# Tuning a minibinder against a Geoglobus DUF2240 family protein

Target, a DUF2240 family protein from Geoglobus: MLKPTIASAFRSKGKKKMDRKELTYTLSFDLKYFSHETSKKVVDLAEKKGLLSEEDGLLTPSFSFEDIDVPPGFKPDVNRIFRSEDVFERLLDEISLKLGKERADVIREINTRQMELGNILDGEVVAILYALENGIDVRNYIGEVEEEIFKK

Starting binder: SDDDEKLERLFERIFKAFRDAKKAGIENPAAAALLEIRKGKKDGIIDDDFVSLILNVAYLLQMYVAFGDDDDDDDDDYEDIFYSLFKKVLEKFQ

Co-folded model of the target and the binder:
Amino acid sequence: MLKPTIASAFRSKGKKKMDRKELTYTLSFDLKYFSHETSKKVVDLAEKKGLLSEEDGLLTPSFSFEDIDVPPGFKPDVNRIFRSEDVFERLLDEISLKLGKERADVIREINTRQMELGNILDGEVVAILYALENGIDVRNYIGEVEEEIFKK
Amino acid sequence: SDDDEKLERLFERIFKAFRDAKKAGIENPAAAALLEIRKGKKDGIIDDDFVSLILNVAYLLQMYVAFGDDDDDDDDDYEDIFYSLFKKVLEKFQ
């Protein structure tokens, strides 16, 4: 859902590059997809997921956005955009708290573990494995992660 | 169908590899099942997307077992979890 959202914004302006402020206003005012504050979070999420890259203050899609199928009347569902990130973020918060480690350090160690396992496991699954390996009980997340795996 | 039977037999081999590794005390039984998953791809039973799905499922099973109630020493507890997950995989395959 995030790729069609970004593609729609850049296609509506006929641009390959936008600064963060312009992209945010395109999502909020021009397209009316989200509130201004939610649009800022969507741009941040897209950058975090590597769908946007920044060069000289301008954001550019890291994918061929002209080829993305955006259905007529497309309107993104904010809950779907943030659902998998919400589970991962909650796992990170609990792990970081219980280990007494910075979130950035936990993220780096989870990413390292994911690479050791061949980069074919979902980040949420690796996060639970990481927690287990560090003696942290996160069993209440297993059911949510199962749902996310089979939703796709 | 014939494809469904091949997939069911593959899952039986994956579960057996997991179970044998767990009985042998191997720390990550899901990783021990990877050989059978790769054989399923080599044999044309599953593709790359299903390799990823099935490995994620094998690790979920490991986590259910690891966090499970250890007051019960019955091996059958995770067999039901495996078949529940297996049913969901079959639904995605079709």
């Amino acid at each position: 859902m995030l790729k069609p959202t970004i593609a729609s914004a850049f296609r509506s302006k006929g641009k390959k590059k936008m600064d963060r402020k312009e992209l945010t206003y395109t999502l909020s005012f021009d397209l009316k997809y989200f509130s201004h504050e939610t649009s800022k979070k969507v741009v941040d999420l897209a950058e975090k997921k590597g769908l946007l890259s920044e060069e000289d203050g301008l954001l550019t899609p890291s994918f061929s956005f002209e080829d993305i199928d955006v259905p007529p009347g497309f309107k993104p569902d904010v809950n779907r955009i943030f659902r998998s990130e919400d589970v991962f973020e909650r796992l990170l918060d609990e792990i970081s708290l219980k280990l007494g480690k910075e979130r950035a350090d936990v993220i780096r160690e989870i990413n390292t573990r994911q690479m050791e396992l061949g980069n074919i496991l979902d980040g949420e699954v690796v996060a639970i494995l990481y927690a287990l390996e560090n003696g942290i009980d996160v069993r209440n997340y297993i059911g949510e992660v199962e749902e996310e795996i089979f939703k796709k | 169908s014939d494809d469904d039977e091949k997939l069911e037999r593959l899952f039986e081999r994956i579960f057996k590899a997991f179970r044998d590794a767990k009985k042998a005390g191997i720390e990550n039984p899901a990783a021990a099942a990877l050989l059978e998953i790769r054989k399923g791809k080599k044999d044309g039973i599953i593709d790359d997307d299903f390799v990823s799905l099935i490995l994620n499922v094998a690790y979920l099973l490991q986590m259910y077992v690891a966090f499970g109630d250890d007051d019960d020493d019955d091996d059958d507890d995770y067999e039901d979890i495996f078949y529940s997950l297996f049913k969901k995989v079959l639904e995605k395959f079709q």

Every structure and binding outcome here is a prediction, and nothing has been measured.

## The middle of helix 3

The first design swaps L to R at position 60 and M to F at position 63. It is predicted to bind far more weakly than the parent sequence, meaning the best binder so far. In the parent, L60 touches target E146 and I149, and M63 meets target V125, I128, L129 and I142. (Residues numbered above 100 are always the target's, and the rest the binder's.) The variant has no reliable pose, but burying a charge at 60 is plausibly costly.

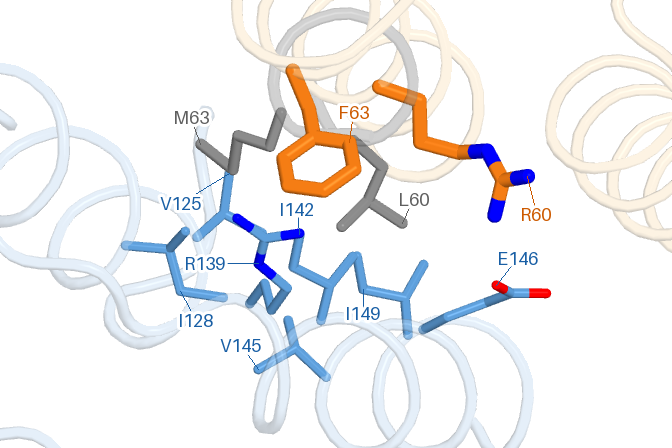
The swaps at 60 and 63, overlaid on the parent's pose near V125 and I142, with old side chains gray, new ones orange and target residues blue. Only one of the repeated predictions is pictured each time, with dashes for its possible hydrogen bonds; a bond that most other predictions lack is treated as absent in the text.

Next come L to F at position 60, Y to F at 64, A to E at 66 and K to F at 92. Predicted binding is much weaker, and the placement is uncertain. F64 cannot keep tyrosine's hydrogen bond to E146, and E66 puts charge where alanine meets hydrophobic L132.

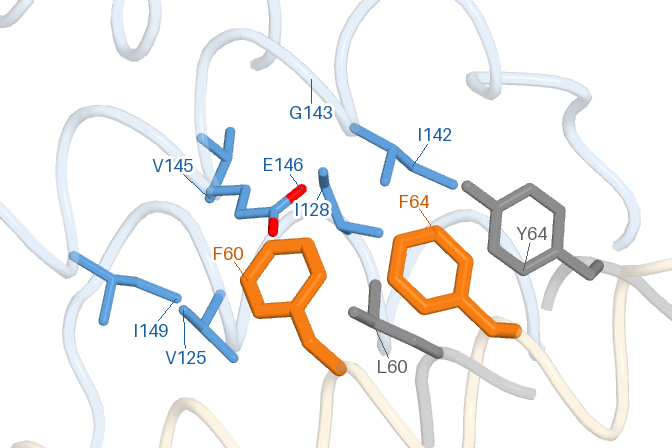
Phenylalanine swaps at 60 and 64, near target I142 and E146.

With N to R at position 56, V to W at 57, M to V at 63 and K to M at 88, the design is predicted to bind far more weakly. No dependable complex emerges. The swaps threaten N56's hydrogen bonds to the I120 and D122 backbones and remove the charge that pairs K88 with E146.

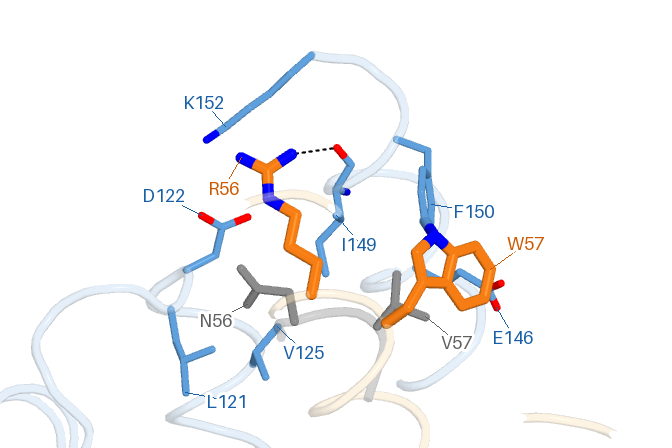
The swaps at 56 and 57, near target D122 and F150.

Pairing M to I at position 63 with Y to R at 64 sharply weakens predicted binding. I63 reaches L132 but gives up V125 and I142. R64 forms a salt bridge with E146 while K88 loses its own, so one charge pair may simply displace another.

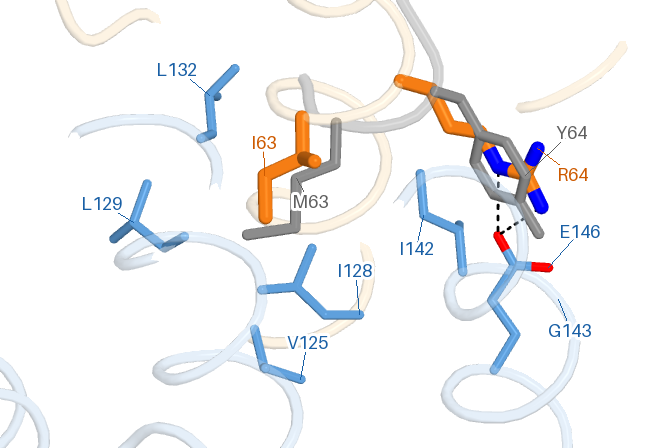
The swaps at 63 and 64, with target L132, I142 and E146.

When M to I at position 63 comes with K to R at 88, predicted binding is about unchanged. I63 keeps I142 this time, and R88 bridges both E146 and E147, although N56 loses its bond to I120. Isoleucine appears tolerable here, which casts suspicion on R64 in the previous design.

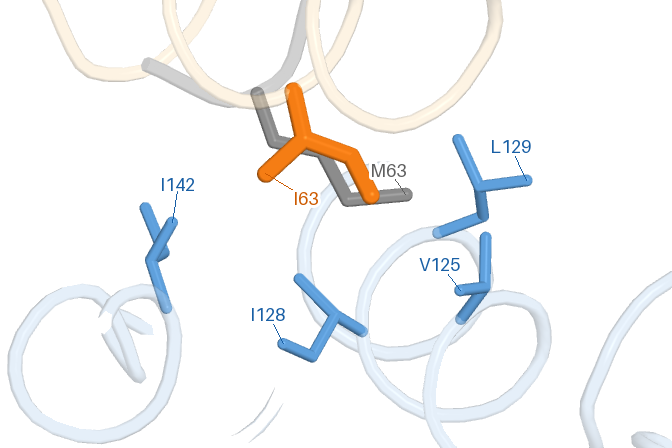
M to I at 63, among target V125, I128, L129 and I142.

Another design swaps N to V at position 28, Y to D at 64, G to A at 68 and K to E at 88. It is predicted to bind much more weakly. D64 gains a salt bridge to R139, but F67's backbone bond to that residue disappears. E146 loses both polar partners and now faces E88, which probably repels it.

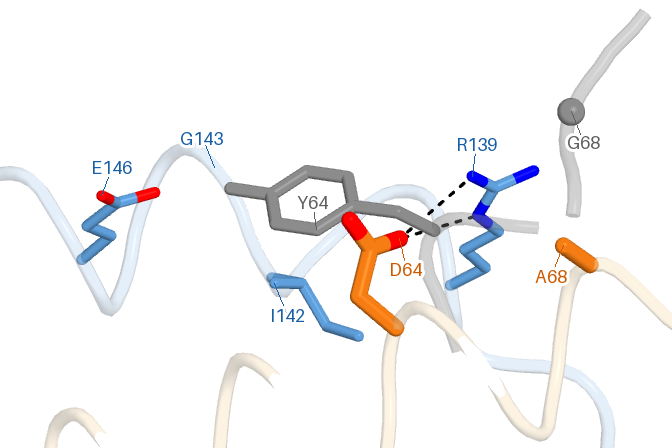
The swaps at 64 and 68, near target R139 and E146.

Swapping Y to L at position 59, L to Y at 60, L to A at 85 and K to E at 92 brings a large drop in predicted binding. Without a trustworthy pose, the cause is open. Smaller residues may uncover L121 and L129 (at 59) and E146 (at 85), while tyrosine may crowd position 60.

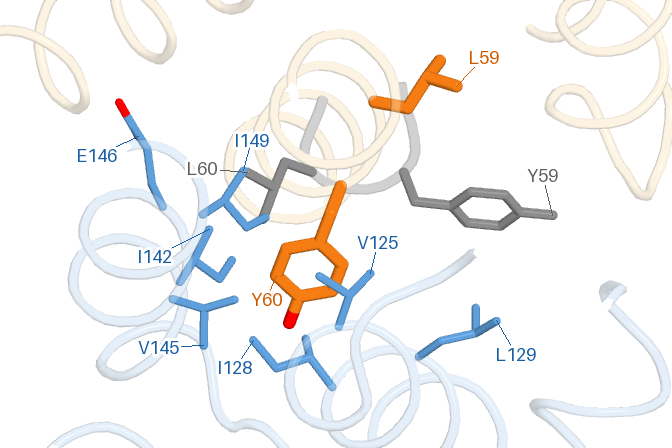
The swaps at 59 and 60, overlaid on the parent's pose near target L129 and I149.

## Helix 3 and the target's loops

The next design carries N to D at position 28, L to K at 34, S to R at 52 and F to Y at 67. It is predicted to bind about as tightly as the parent sequence. Y67 adds a hydrogen bond to the I136 backbone but loses contact with V138. R52 rests against I120 without serine's hydrogen bond to it, so gains and losses may cancel.

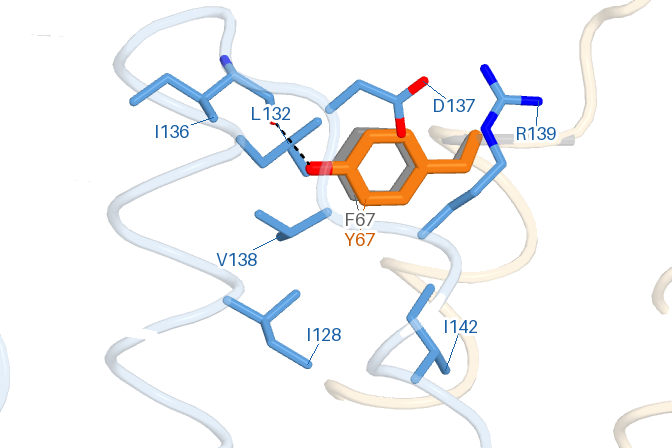
F to Y at 67 beside target I136 and R139, with the parent overlaid on the new pose.

Combining L to F at position 7, L to I at 60, F to Y at 67 and Y to D at 78 gives a design predicted to bind more tightly. Y67 again bonds to I136, and I60 trades I149 for I142 and V145, though N56 loses its bond to I120. Isoleucine's branching may suit this hydrophobic surface, but no swap is isolated, and positions 7 and 78 make no lasting target contact. All four swaps enter the parent sequence.

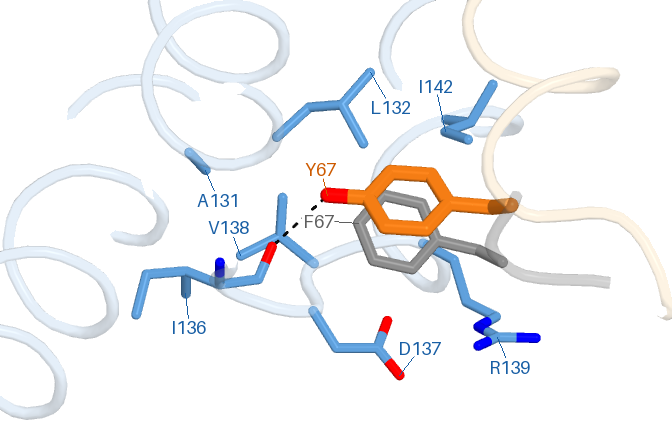
F to Y at 67, with target L132, I136 and R139.

From this parent come N to Q at position 28, N to S at 56, Y to R at 67 and L to F at 85. Predicted binding falls steeply, leaving no clear pose. Arginine replaces a ring lying against L132, R139 and I142 and may repel R139, while serine may be too short to reach the D122 backbone.

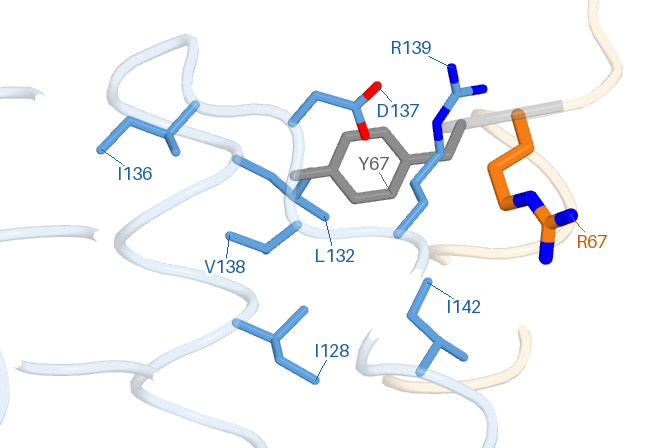
Y to R at 67, near target L132 and R139.

## The hydrophobic patch around target V125

A design with Y to M at position 59, I to V at 60, M to K at 63 and K to H at 92 is predicted to bind far more weakly. Its contacts cannot be assigned reliably. Lysine is a likely liability, since M63's four hydrophobic neighbors offer nothing to balance a charge.

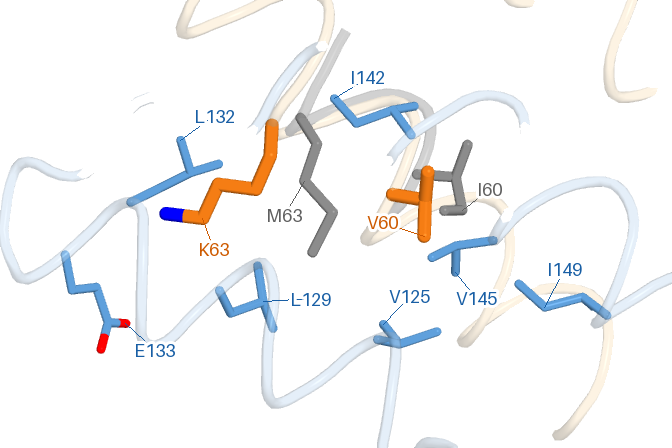
The swaps at 60 and 63, near target V125, L129 and I142.

With S to R at position 52 and M to F at 63, predicted binding tightens. R52 keeps the backbone bond to I120 and also leans on that residue. F63 retains methionine's four partners, perhaps filling the space better with its rigid ring, and N56 and Y59 now reach V125. Both swaps join the parent sequence. Since F63 can be accommodated, R60 looks the likelier problem in the first design.

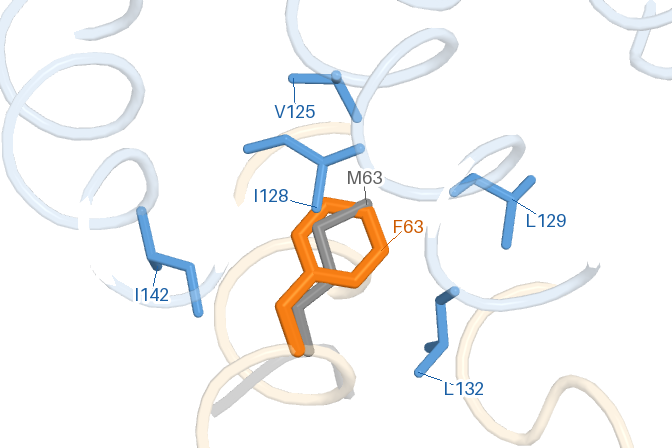
M to F at 63, among target V125, I128, L129 and I142.

The following design swaps R to S at position 52, V to I at 57, I to V at 60 and L to Q at 85. It is predicted to bind much more weakly, with no settled placement. Valine may underfill the space against I142 and V145, or I57 may crowd F150, but the effects cannot be separated.

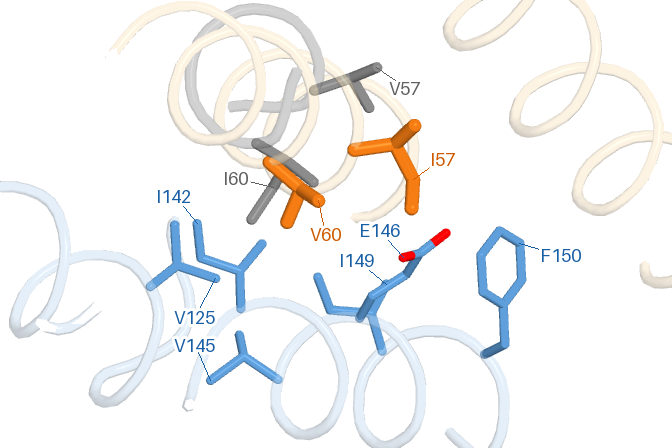
The swaps at 57 and 60, near target V145 and F150.

## The edge around target E146 and F150

Together, L to F at position 53 and K to R at 88 greatly weaken predicted binding. F53 adds I149 to its F150 contact and R88 adds a bridge to E147, while R52 loses its bond to I120. These contacts hardly explain so large a drop.

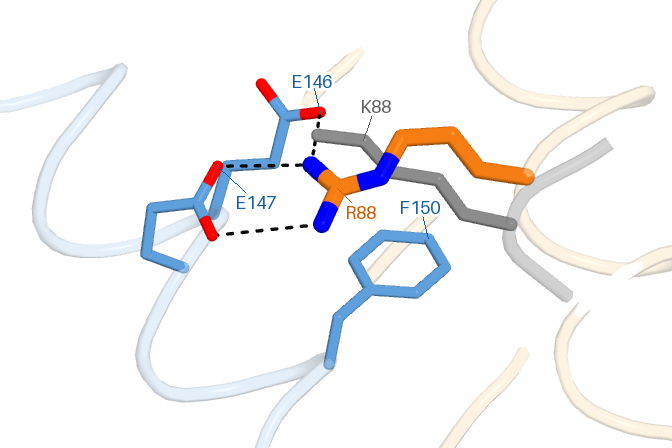
K to R at 88 beside target E146, E147 and F150, with the parent overlaid on the new pose.

After swaps of N to D at position 28, L to F at 53, L to S at 55 and F to I at 63, the design is predicted to bind more weakly. S55 loses L121, positions 56, 59 and 63 all lose V125, and R52's bond to I120 breaks. Thinner hydrophobic packing probably outweighs the added contacts with I149 and L117.

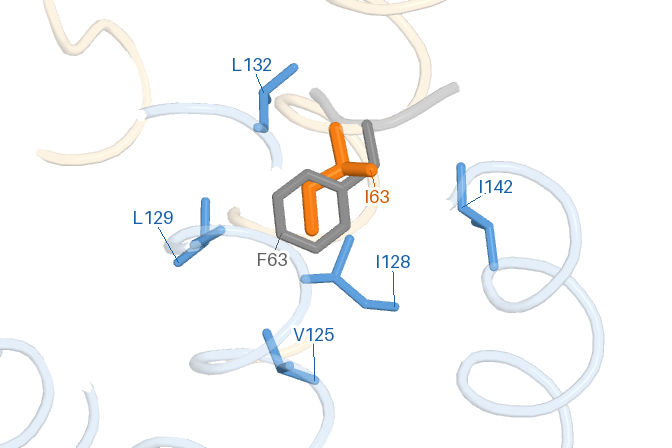
F to I at 63, near target V125 and I128.

Y to R at position 64 plus K to R at 88 yields far weaker predicted binding. Both arginines form salt bridges with E146, and R64 still touches I142, so the contacts give no clear reason. Tyrosine's neutral ring may fit better than a flexible charged chain.

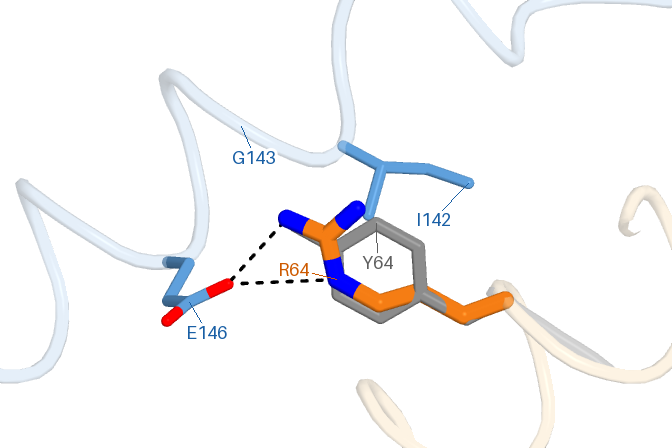
Y to R at 64, with target I142, G143 and E146.

Swapping L to M at position 34 and K to R at 88 gives a design predicted to bind more weakly. Neither residue at 34 holds a target contact, and R88 again adds E147. That extra bridge shows no benefit in any design containing it, although M34 could matter here through the binder's fold.

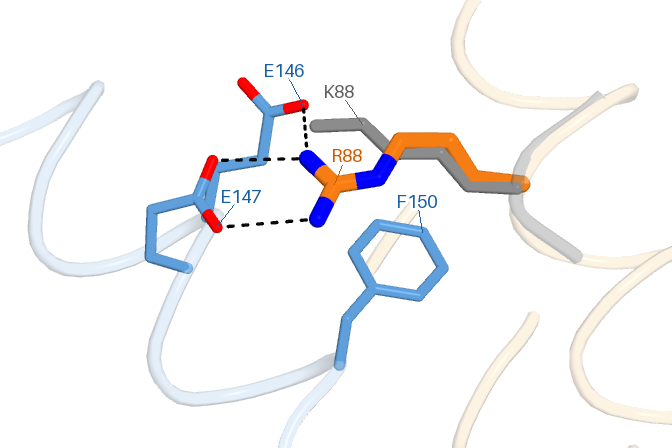
K to R at 88, with target E146, E147 and F150.

With N to K at position 56, Y to L at 59, I to F at 60 and K to Q at 92, predicted binding is much weaker and the pose unresolved. Lysine may not reproduce N56's bond to D122, leucine may cover less of L121, V125 and L129, and phenylalanine may be too bulky at 60.

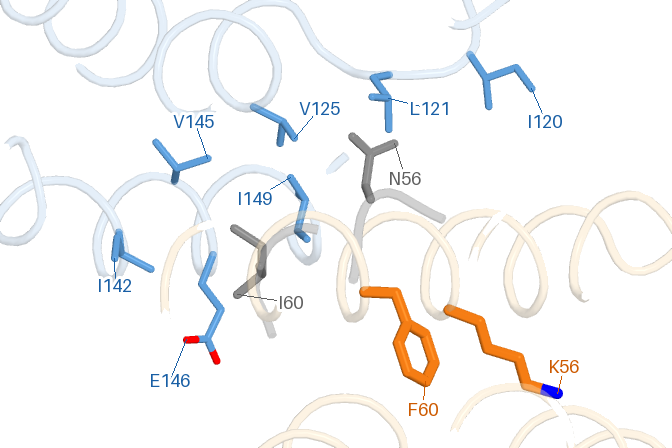
The swaps at 56 and 60, overlaid on the parent's pose near target L121, V125 and V145.

## The whole interface

The best design by predicted binding carries the new residues F7, R52, I60, F63, Y67 and D78: SDDDEKFERLFERIFKAFRDAKKAGIENPAAAALLEIRKGKKDGIIDDDFVRLILNVAYILQFYVAYGDDDDDDDDDDEDIFYSLFKKVLEKFQ

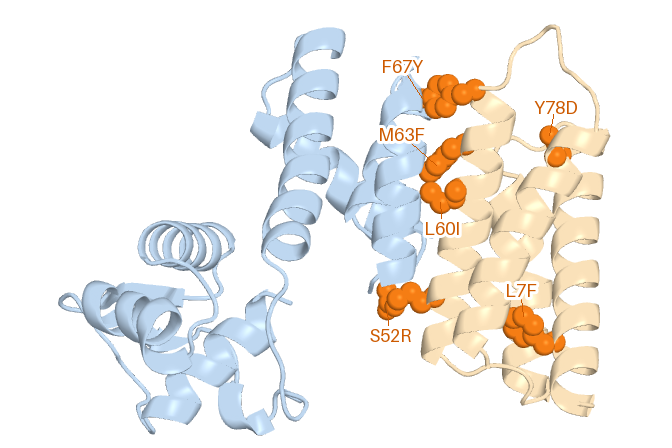
The final complex, with the target pale blue, the binder pale orange and side chains that differ from the start as orange spheres.

The predictions favor a largely hydrophobic face on binder helix 3, with isoleucine at 60 against target I142 and V145, phenylalanine at 63 among V125, I128, L129 and I142, and L55 and Y59 covering L121. Around it, R52, N56 and Y67 hydrogen-bond to the backbones of target loops. Y64 and K88 pair with E146, while L53, V57 and V89 cover F150.

Because the swaps come in groups, individual preferences remain inferences. The predictions disfavor designs with charge at 56, 60, 63, 64 or 67, an aromatic ring or valine at 60, or an acid facing E146. They favor close packing with well-placed hydrogen bonds over additional salt bridges.